The binder covers a helix and neighbouring loops on a glycosyl transferase from Akkermansiaceae, a surface where tryptophans and aliphatic side chains lie among lysines and arginines. All structures and binding effects here are model predictions, and experiments might show something different.

Target sequence: MVIRKLHYCWFGGTVPEAVSRNVQKWRECNPDFEVIEWNEGNSHVSTSSFGKRALKQKKWCFASDIARLQALVEEGGFYLDTDVELYRPLHELKVDDKRLVLGYMYDCALGTAFLYAPPQHPVLKALLALYEEVRPDCFPVNNTVFTDYFINEVPGFLLNGKAWRNDLVEVYPKEFFEQPALIRSRGFCFHHCCGSWMPERQDFFRMSPEASHWLRWLKRKVNTALSLRKNEFYPYYRAALRGVSLKKECMWRKDG

Starting binder sequence: SESEERMEVLLAAASEPIEKQKKKNPDFFKDEEEFEKRLDELSREFDLDESEVERARKLLEKYR

Here is the predicted structure of the unmutated complex.
Amino acid sequence: MVIRKLHYCWFGGTVPEAVSRNVQKWRECNPDFEVIEWNEGNSHVSTSSFGKRALKQKKWCFASDIARLQALVEEGGFYLDTDVELYRPLHELKVDDKRLVLGYMYDCALGTAFLYAPPQHPVLKALLALYEEVRPDCFPVNNTVFTDYFINEVPGFLLNGKAWRNDLVEVYPKEFFEQPALIRSRGFCFHHCCGSWMPERQDFFRMSPEASHWLRWLKRKVNTALSLRKNEFYPYYRAALRGVSLKKECMWRKDG
Amino acid sequence: SESEERMEVLLAAASEPIEKQKKKNPDFFKDEEEFEKRLDELSREFDLDESEVERARKLLEKYR
């Protein structure tokens, strides 16, 4: 049975109108869900040393990295970044009472804009604990923390961009939650990056209006492959394609 | 070069989209007029120069 809670985070002031409109679309798509905003007034981010540093330095995205984990550990359900466009009802996702569900952002990095988990999920609890081991001068992005954890600690996981599951996690390909699906019924949502920050993502979405489906798919594959070669996890991805899981030294960690 | 890297990636990535398109329509690349149209579309989407177009032509010929 799906936990019908949908969490999002907003720190650092009034929720912008564009975000409120997007959240309203989530409510309309999921009328039987409890939609919960986490902010300075109701979150427990200050109980984390990483979270406390993020709040003190007004690094709102890093505060949200803690808040999303705390919300899912305490309550379970879904988490969405506020710039996620949702186009299928969340109850259509087949979930169970054991698995964390997420997708790839690129073929070589896990996405965190969409998460589903039952409460008290051991992987999410381990990730929260791992954030307490981050060096005091570091703010690693959560995609790096998740991807490092999966490579090093999740048994049987190969960072190869492909659908995979074990008894604790289920990982979907990048077009399910993070990138737009070419066939809309295959995915659930995608993550709107503000395009100026990720130029290759902007190029990924640009297509001539006349372009046929096979060309749209080909251009997506080419642009993804070129971006992939520049990613810090590319050597681990290359090894995973050969069935090899390399351990990664986490330079952001205290005991590295 | 970046142009050569892009071309190598394009050629390596092409088989799956082409094969899926052929499954939908086995004749998609078969007719001479349609073949040239598909090659022209590919050339425009990737801004291919003349030598790159000929490499793309050789690729598509495998699927006619």

The binder is a 64-residue helical miniprotein, so every residue numbered above 64 belongs to the target. Its first helix runs along target W214, W217, L218, K221, V222 and L226, while its second meets L215 and K219. Each mutant is compared with the parent, the best design up to that point.

## Mutant 1: positions 5, 16 and 17

E5L/E16D/P17A leaves the modelled interface essentially unchanged. In the first helix, L5 keeps the contact with target L226 but cannot form the salt bridge to R229. The shorter D16 loses the bridge to K221, and A17 retains W217 while giving up L218 and K221. A new salt bridge between binder E2 and target K230 may offset these losses. The parent is retained.

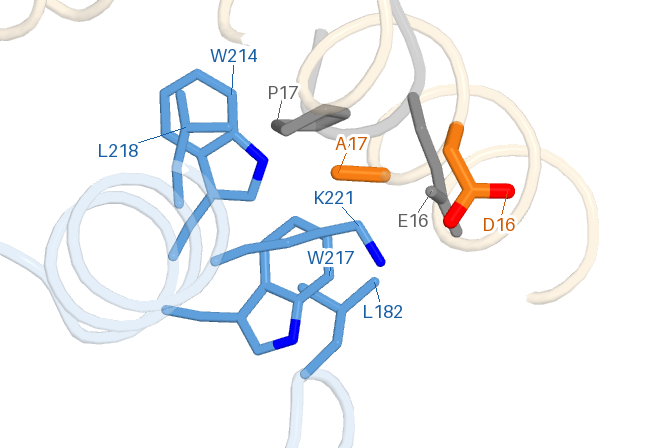
P17A and E16D near target W217, L218 and K221, with old side chains in gray, new ones in orange and target residues in blue. In every panel, a dashed line is a polar contact in that particular model; the text counts only contacts that most of the models share.

## Mutant 2: positions 6, 21 and 45

With R6E/Q21H/E45R, the modelled interface deteriorates sharply, and the binder can no longer be placed reliably. In the parent, R6 is peripheral, Q21 rests against target W214, and E45 in the second helix hydrogen-bonds to S208 and pairs with K219. Arginine at 45 would replace that attraction with repulsion, a plausible cause, although the other mutations may contribute.

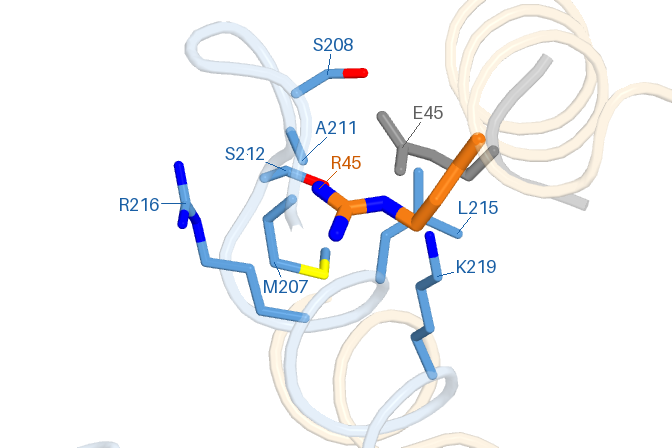
E45R, overlaid on the parent's pose, near target S208, L215 and K219.

## Mutant 3: positions 18 and 41

I18N/E41W causes a large deterioration of the modelled interface, leaving no dependable pose. Binder I18 lies against target W214, and polar asparagine is probably a poor partner for that ring. E41 only grazes S212, W214 and L215, and a rigid tryptophan may not fit there. The two effects cannot be separated.

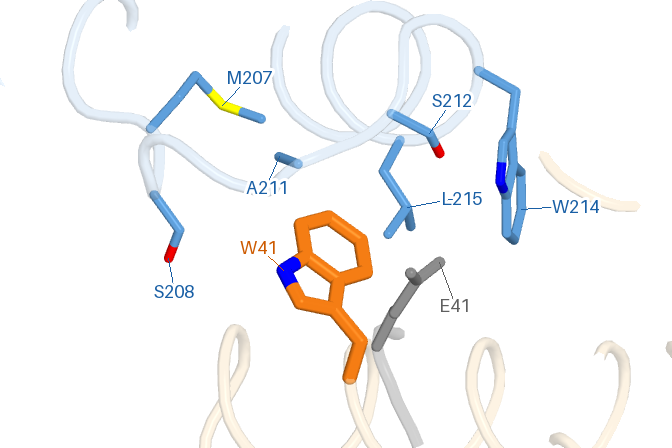
E41W, superimposed on the parent's pose, beside target S212, W214 and L215.

## Mutant 4: positions 41, 45 and 60

The modelled interface deteriorates severely with E41M/E45I/L60M, and the binder's position becomes uncertain. E41 and the third helix's L60 have only marginal target contacts in the parent. The clearest chemical loss is at 45, where isoleucine offers nothing polar to target S208 or K219, but the mutation is not tested alone.

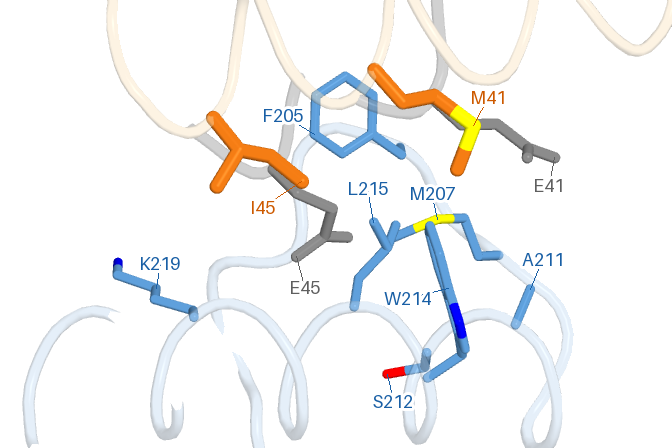
E45I and E41M near target M207, S212, L215 and K219.

## Mutant 5: positions 13 and 18

A13F/I18L improves the modelled interface. Where binder A13 reaches only target K221, the phenylalanine ring extends across K221, V222 and A225, plausibly burying nonpolar surface that alanine leaves open. L18 has no stable target contact, but P17 now meets W214 and E16 meets L182. Binder V9, L10 and F28 lose some contacts. F13 is the likelier source of the gain, and both mutations enter the new parent.

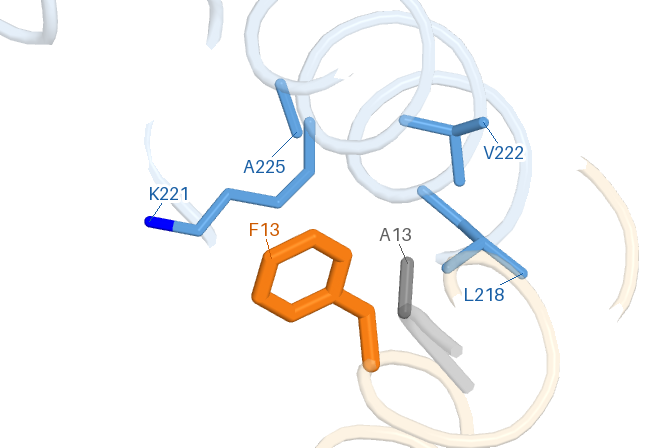
A13F among target L218, K221, V222 and A225.

## Mutant 6: positions 5, 16 and 42

For E5Q/E16A/L42F, the modelled interface deteriorates. Q5 keeps the contact with target L226, whereas A16 loses the one with L182. In the second helix, F42 reaches W214 and L218 as well as the L215 that leucine covers, and binder V9 and L10 also gain contacts. These additions do not explain the decline, and they show that more contact need not give a better prediction.

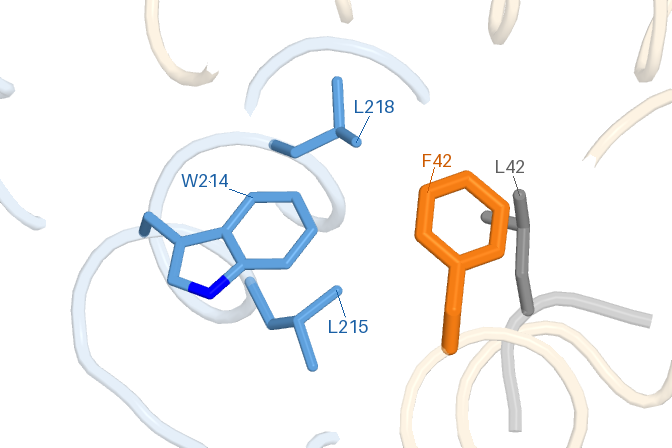
L42F beside target W214, L215 and L218.

## Mutant 7: positions 16, 20 and 38

A steep deterioration of the modelled interface follows E16W/K20M/R38F, with no trustworthy pose. In the parent, E16 touches target L182, K20 skims L182 and I183, and R38 skims W214. All three mutations exchange charges for large nonpolar groups at the rim of the site. The aromatic rings may crowd it, but the old contacts do not identify a cause.

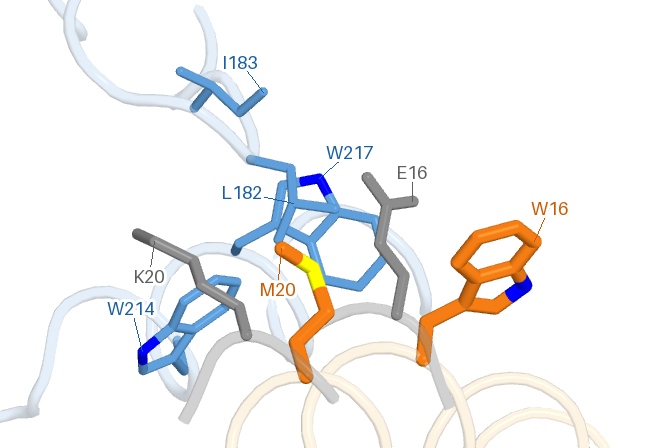
K20M and E16W near target L182, I183, W214 and W217.

## Mutant 8: positions 20, 38 and 41

K20V/R38E/E41M improves the modelled interface greatly. Each mutation replaces a residue that scarcely reaches the target. V20 settles against the loop residue L182, E38 hydrogen-bonds to S212 and W214, and M41 lies across E210, A211 and L215. Binder L10, E16 and L18 also gain contacts, although F13 loses V222.

A carboxylate can accept hydrogen bonds that arginine cannot, and flexible methionine may suit the shallow nonpolar patch. The credit remains shared, since E41M also occurs in mutant 4, with different partners and the opposite result. All three mutations are carried forward.

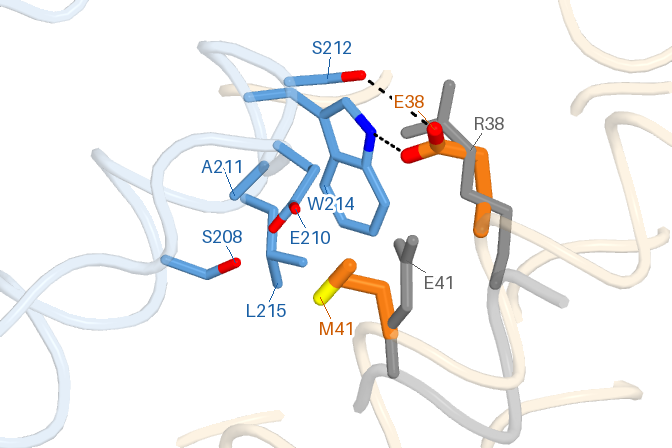
E41M and R38E near target E210, A211, S212, W214 and L215.

## Mutant 9: positions 6, 16 and 18

With R6Y/E16R/L18G, the modelled interface deteriorates heavily and the docking becomes unreliable. In the parent, these first-helix residues contact target L226, W217 and W214, respectively. Glycine removes the side chain covering W214 and may loosen the helix, while R16 brings positive charge to an already basic surface. Either could matter, as could Y6.

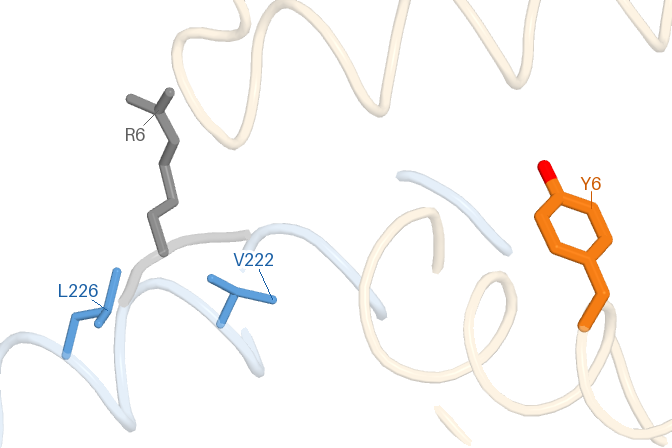
R6Y, overlaid on the parent's pose, beside target V222 and L226.

## Mutant 10: positions 38 and 60

E38R/L60P produces a major deterioration of the modelled interface, and no clear binding arrangement emerges. Restoring arginine removes the carboxylate that bonds to target S212 and W214. Binder L60 also touches W214 in the parent, and proline is likely to disrupt its helix. Because earlier parents dock with R38, the proline is a strong suspect for the lost pose.

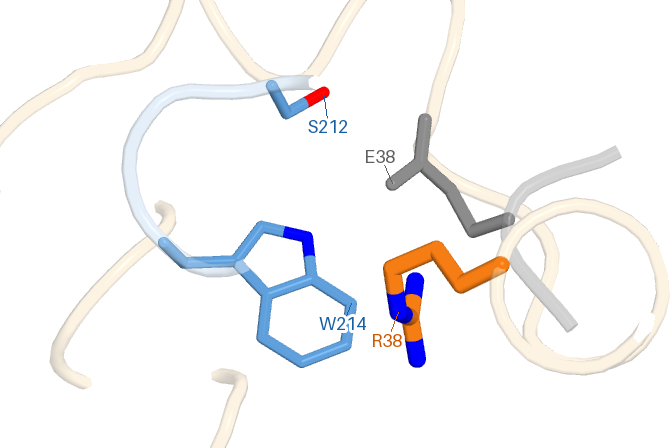
E38R, superimposed on the parent's pose, near target S212 and W214.

## Mutant 11: positions 20 and 46

The modelled interface deteriorates strongly with V20A/F46Y. A20 still touches target L182, though with a smaller side chain. Binder F46 sits against L218, K219 and V222, whereas Y46 loses L218, perhaps because its hydroxyl is awkward to bury there. Binder P17 also loses L182, and E45 exchanges L215 for M207. Tyrosine is a plausible cause, but V20A may share the blame.

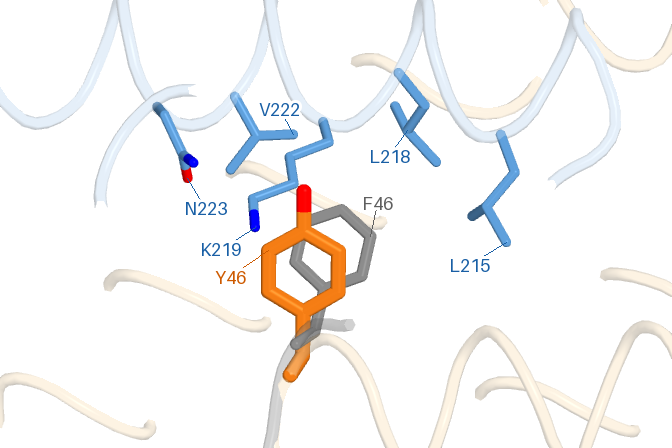
F46Y among target L215, L218, K219 and V222.

## Mutant 12: positions 18 and 45

L18I/E45Q makes no appreciable difference to the modelled interface. Isoleucine preserves the contact with target W214. Q45 gives up the salt bridge to K219 but hydrogen-bonds to the backbone of S208 and L215, and a backbone hydrogen bond links it to K219. Neutral polar contacts apparently can stand in for the charge pair. The parent keeps L18 and E45.

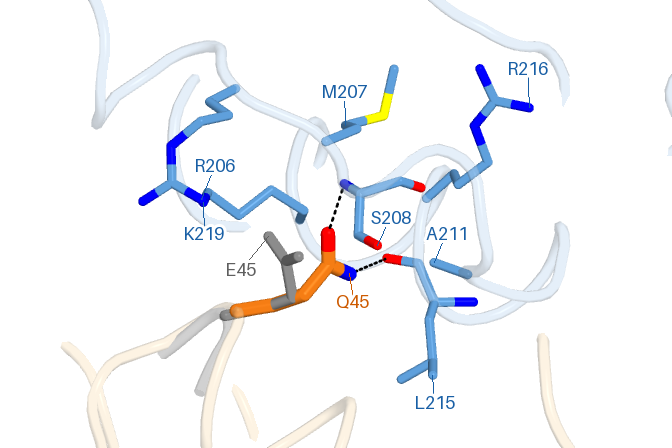
E45Q near target S208, L215 and K219.

## Mutant 13: positions 18 and 45

L18Q/E45Q makes the modelled interface deteriorate drastically, leaving the pose undefined. This mutant differs from mutant 12 only at binder position 18, which isolates glutamine in place of isoleucine as the cause. The likely reason is that target W214, or the binder's own packing, needs a hydrophobic side chain here. That also fits the results for mutants containing N18 or G18.

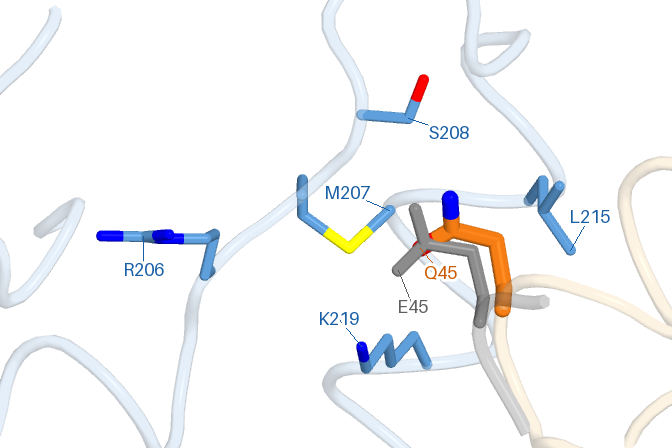
E45Q beside target M207, S208, L215 and K219.

## Mutant 14: positions 17 and 45

The modelled interface improves with P17G/E45T. Glycine retains only faint contact with target L182, W214 and W217, against which proline rests. T45 drops the K219 salt bridge and the L215 contact, lying instead against M207 and K219. Binder V9, F13 and M41 gain L226, V222 and S208, respectively, while E5, F29 and L60 lose contacts.

Removing proline may let the first helix settle differently, and threonine is smaller and more polar than the isoleucine of mutant 4. Neither explanation is tested separately, and both mutations pass into the parent.

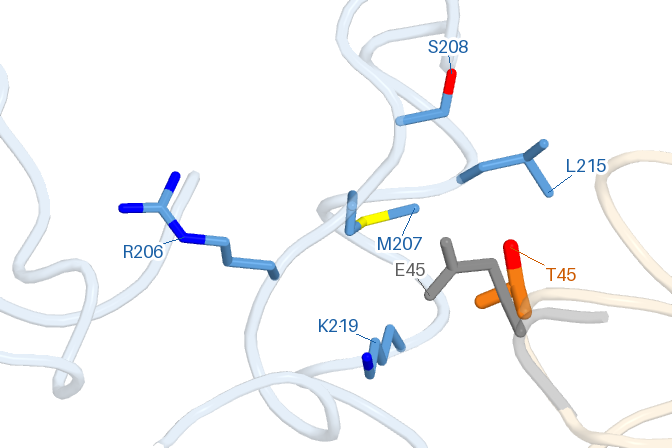
E45T near target M207, S208 and K219.

## Mutant 15: positions 10 and 16

L10R/E16Y leads to a pronounced deterioration of the modelled interface, with no credible placement of the binder. In the parent, L10 lightly brushes target L218 and V222, and E16 rests against W217. Arginine would put a charge beside that hydrophobic patch, and tyrosine may be too bulky at 16. Their separate effects are unknown.

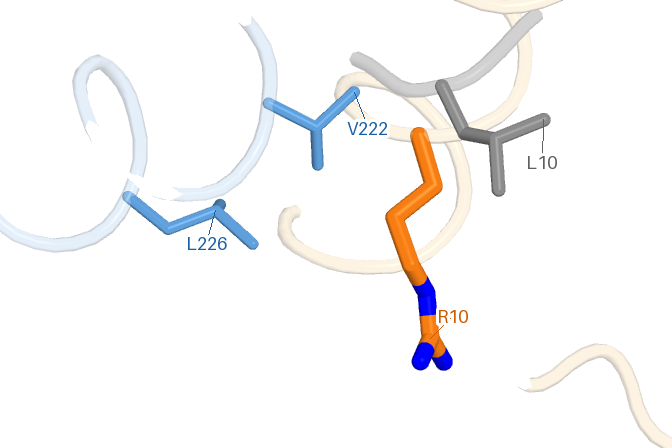
L10R, overlaid on the parent's pose, near target V222 and L226.

## Side-chain preferences of the site

The best design is mutant 14, which carries A13F/P17G/I18L/K20V/R38E/E41M/E45T. Its interface is predicted with confidence and is greatly improved over that of the starting binder.

Final binder sequence: SESEERMEVLLAFASEGLEVQKKKNPDFFKDEEEFEKELDMLSRTFDLDESEVERARKLLEKYR

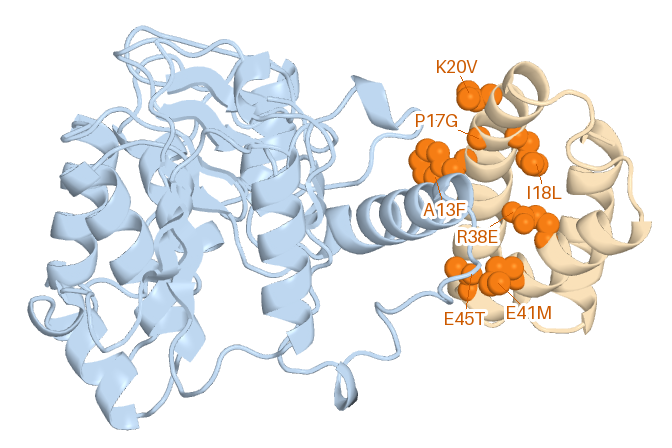
The whole final complex, with the target in pale blue, the binder in pale orange and side chains that differ from the start as orange spheres.

The predictions favor hydrophobic cover along the target helix. Binder V9 and F13 span K221, V222, A225 and L226, while A14 meets L218, L42 meets L215, and F46 lies over L218, K219 and V222. The best-supported requirement is an aliphatic residue, leucine or isoleucine, at binder position 18 beside target W214, which Q21 and F28 also contact.

Around the target's loops, the predictions favor valine at 20 against L182 and I183, methionine at 41 against A211 and L215, and a hydrogen-bond acceptor at 38 for S212 and W214. Binder position 45 accommodates glutamate, glutamine or threonine, so a salt bridge to K219 appears optional. Glycine at 17 is supported only together with T45.

The predictions argue most directly against a polar residue at binder position 18. With less certainty, since the mutations come in groups, they also disfavor glycine at 18, arginine at 10, 16, 38 or 45, aromatic rings at 16 or 41, tyrosine at 46 and proline at 60.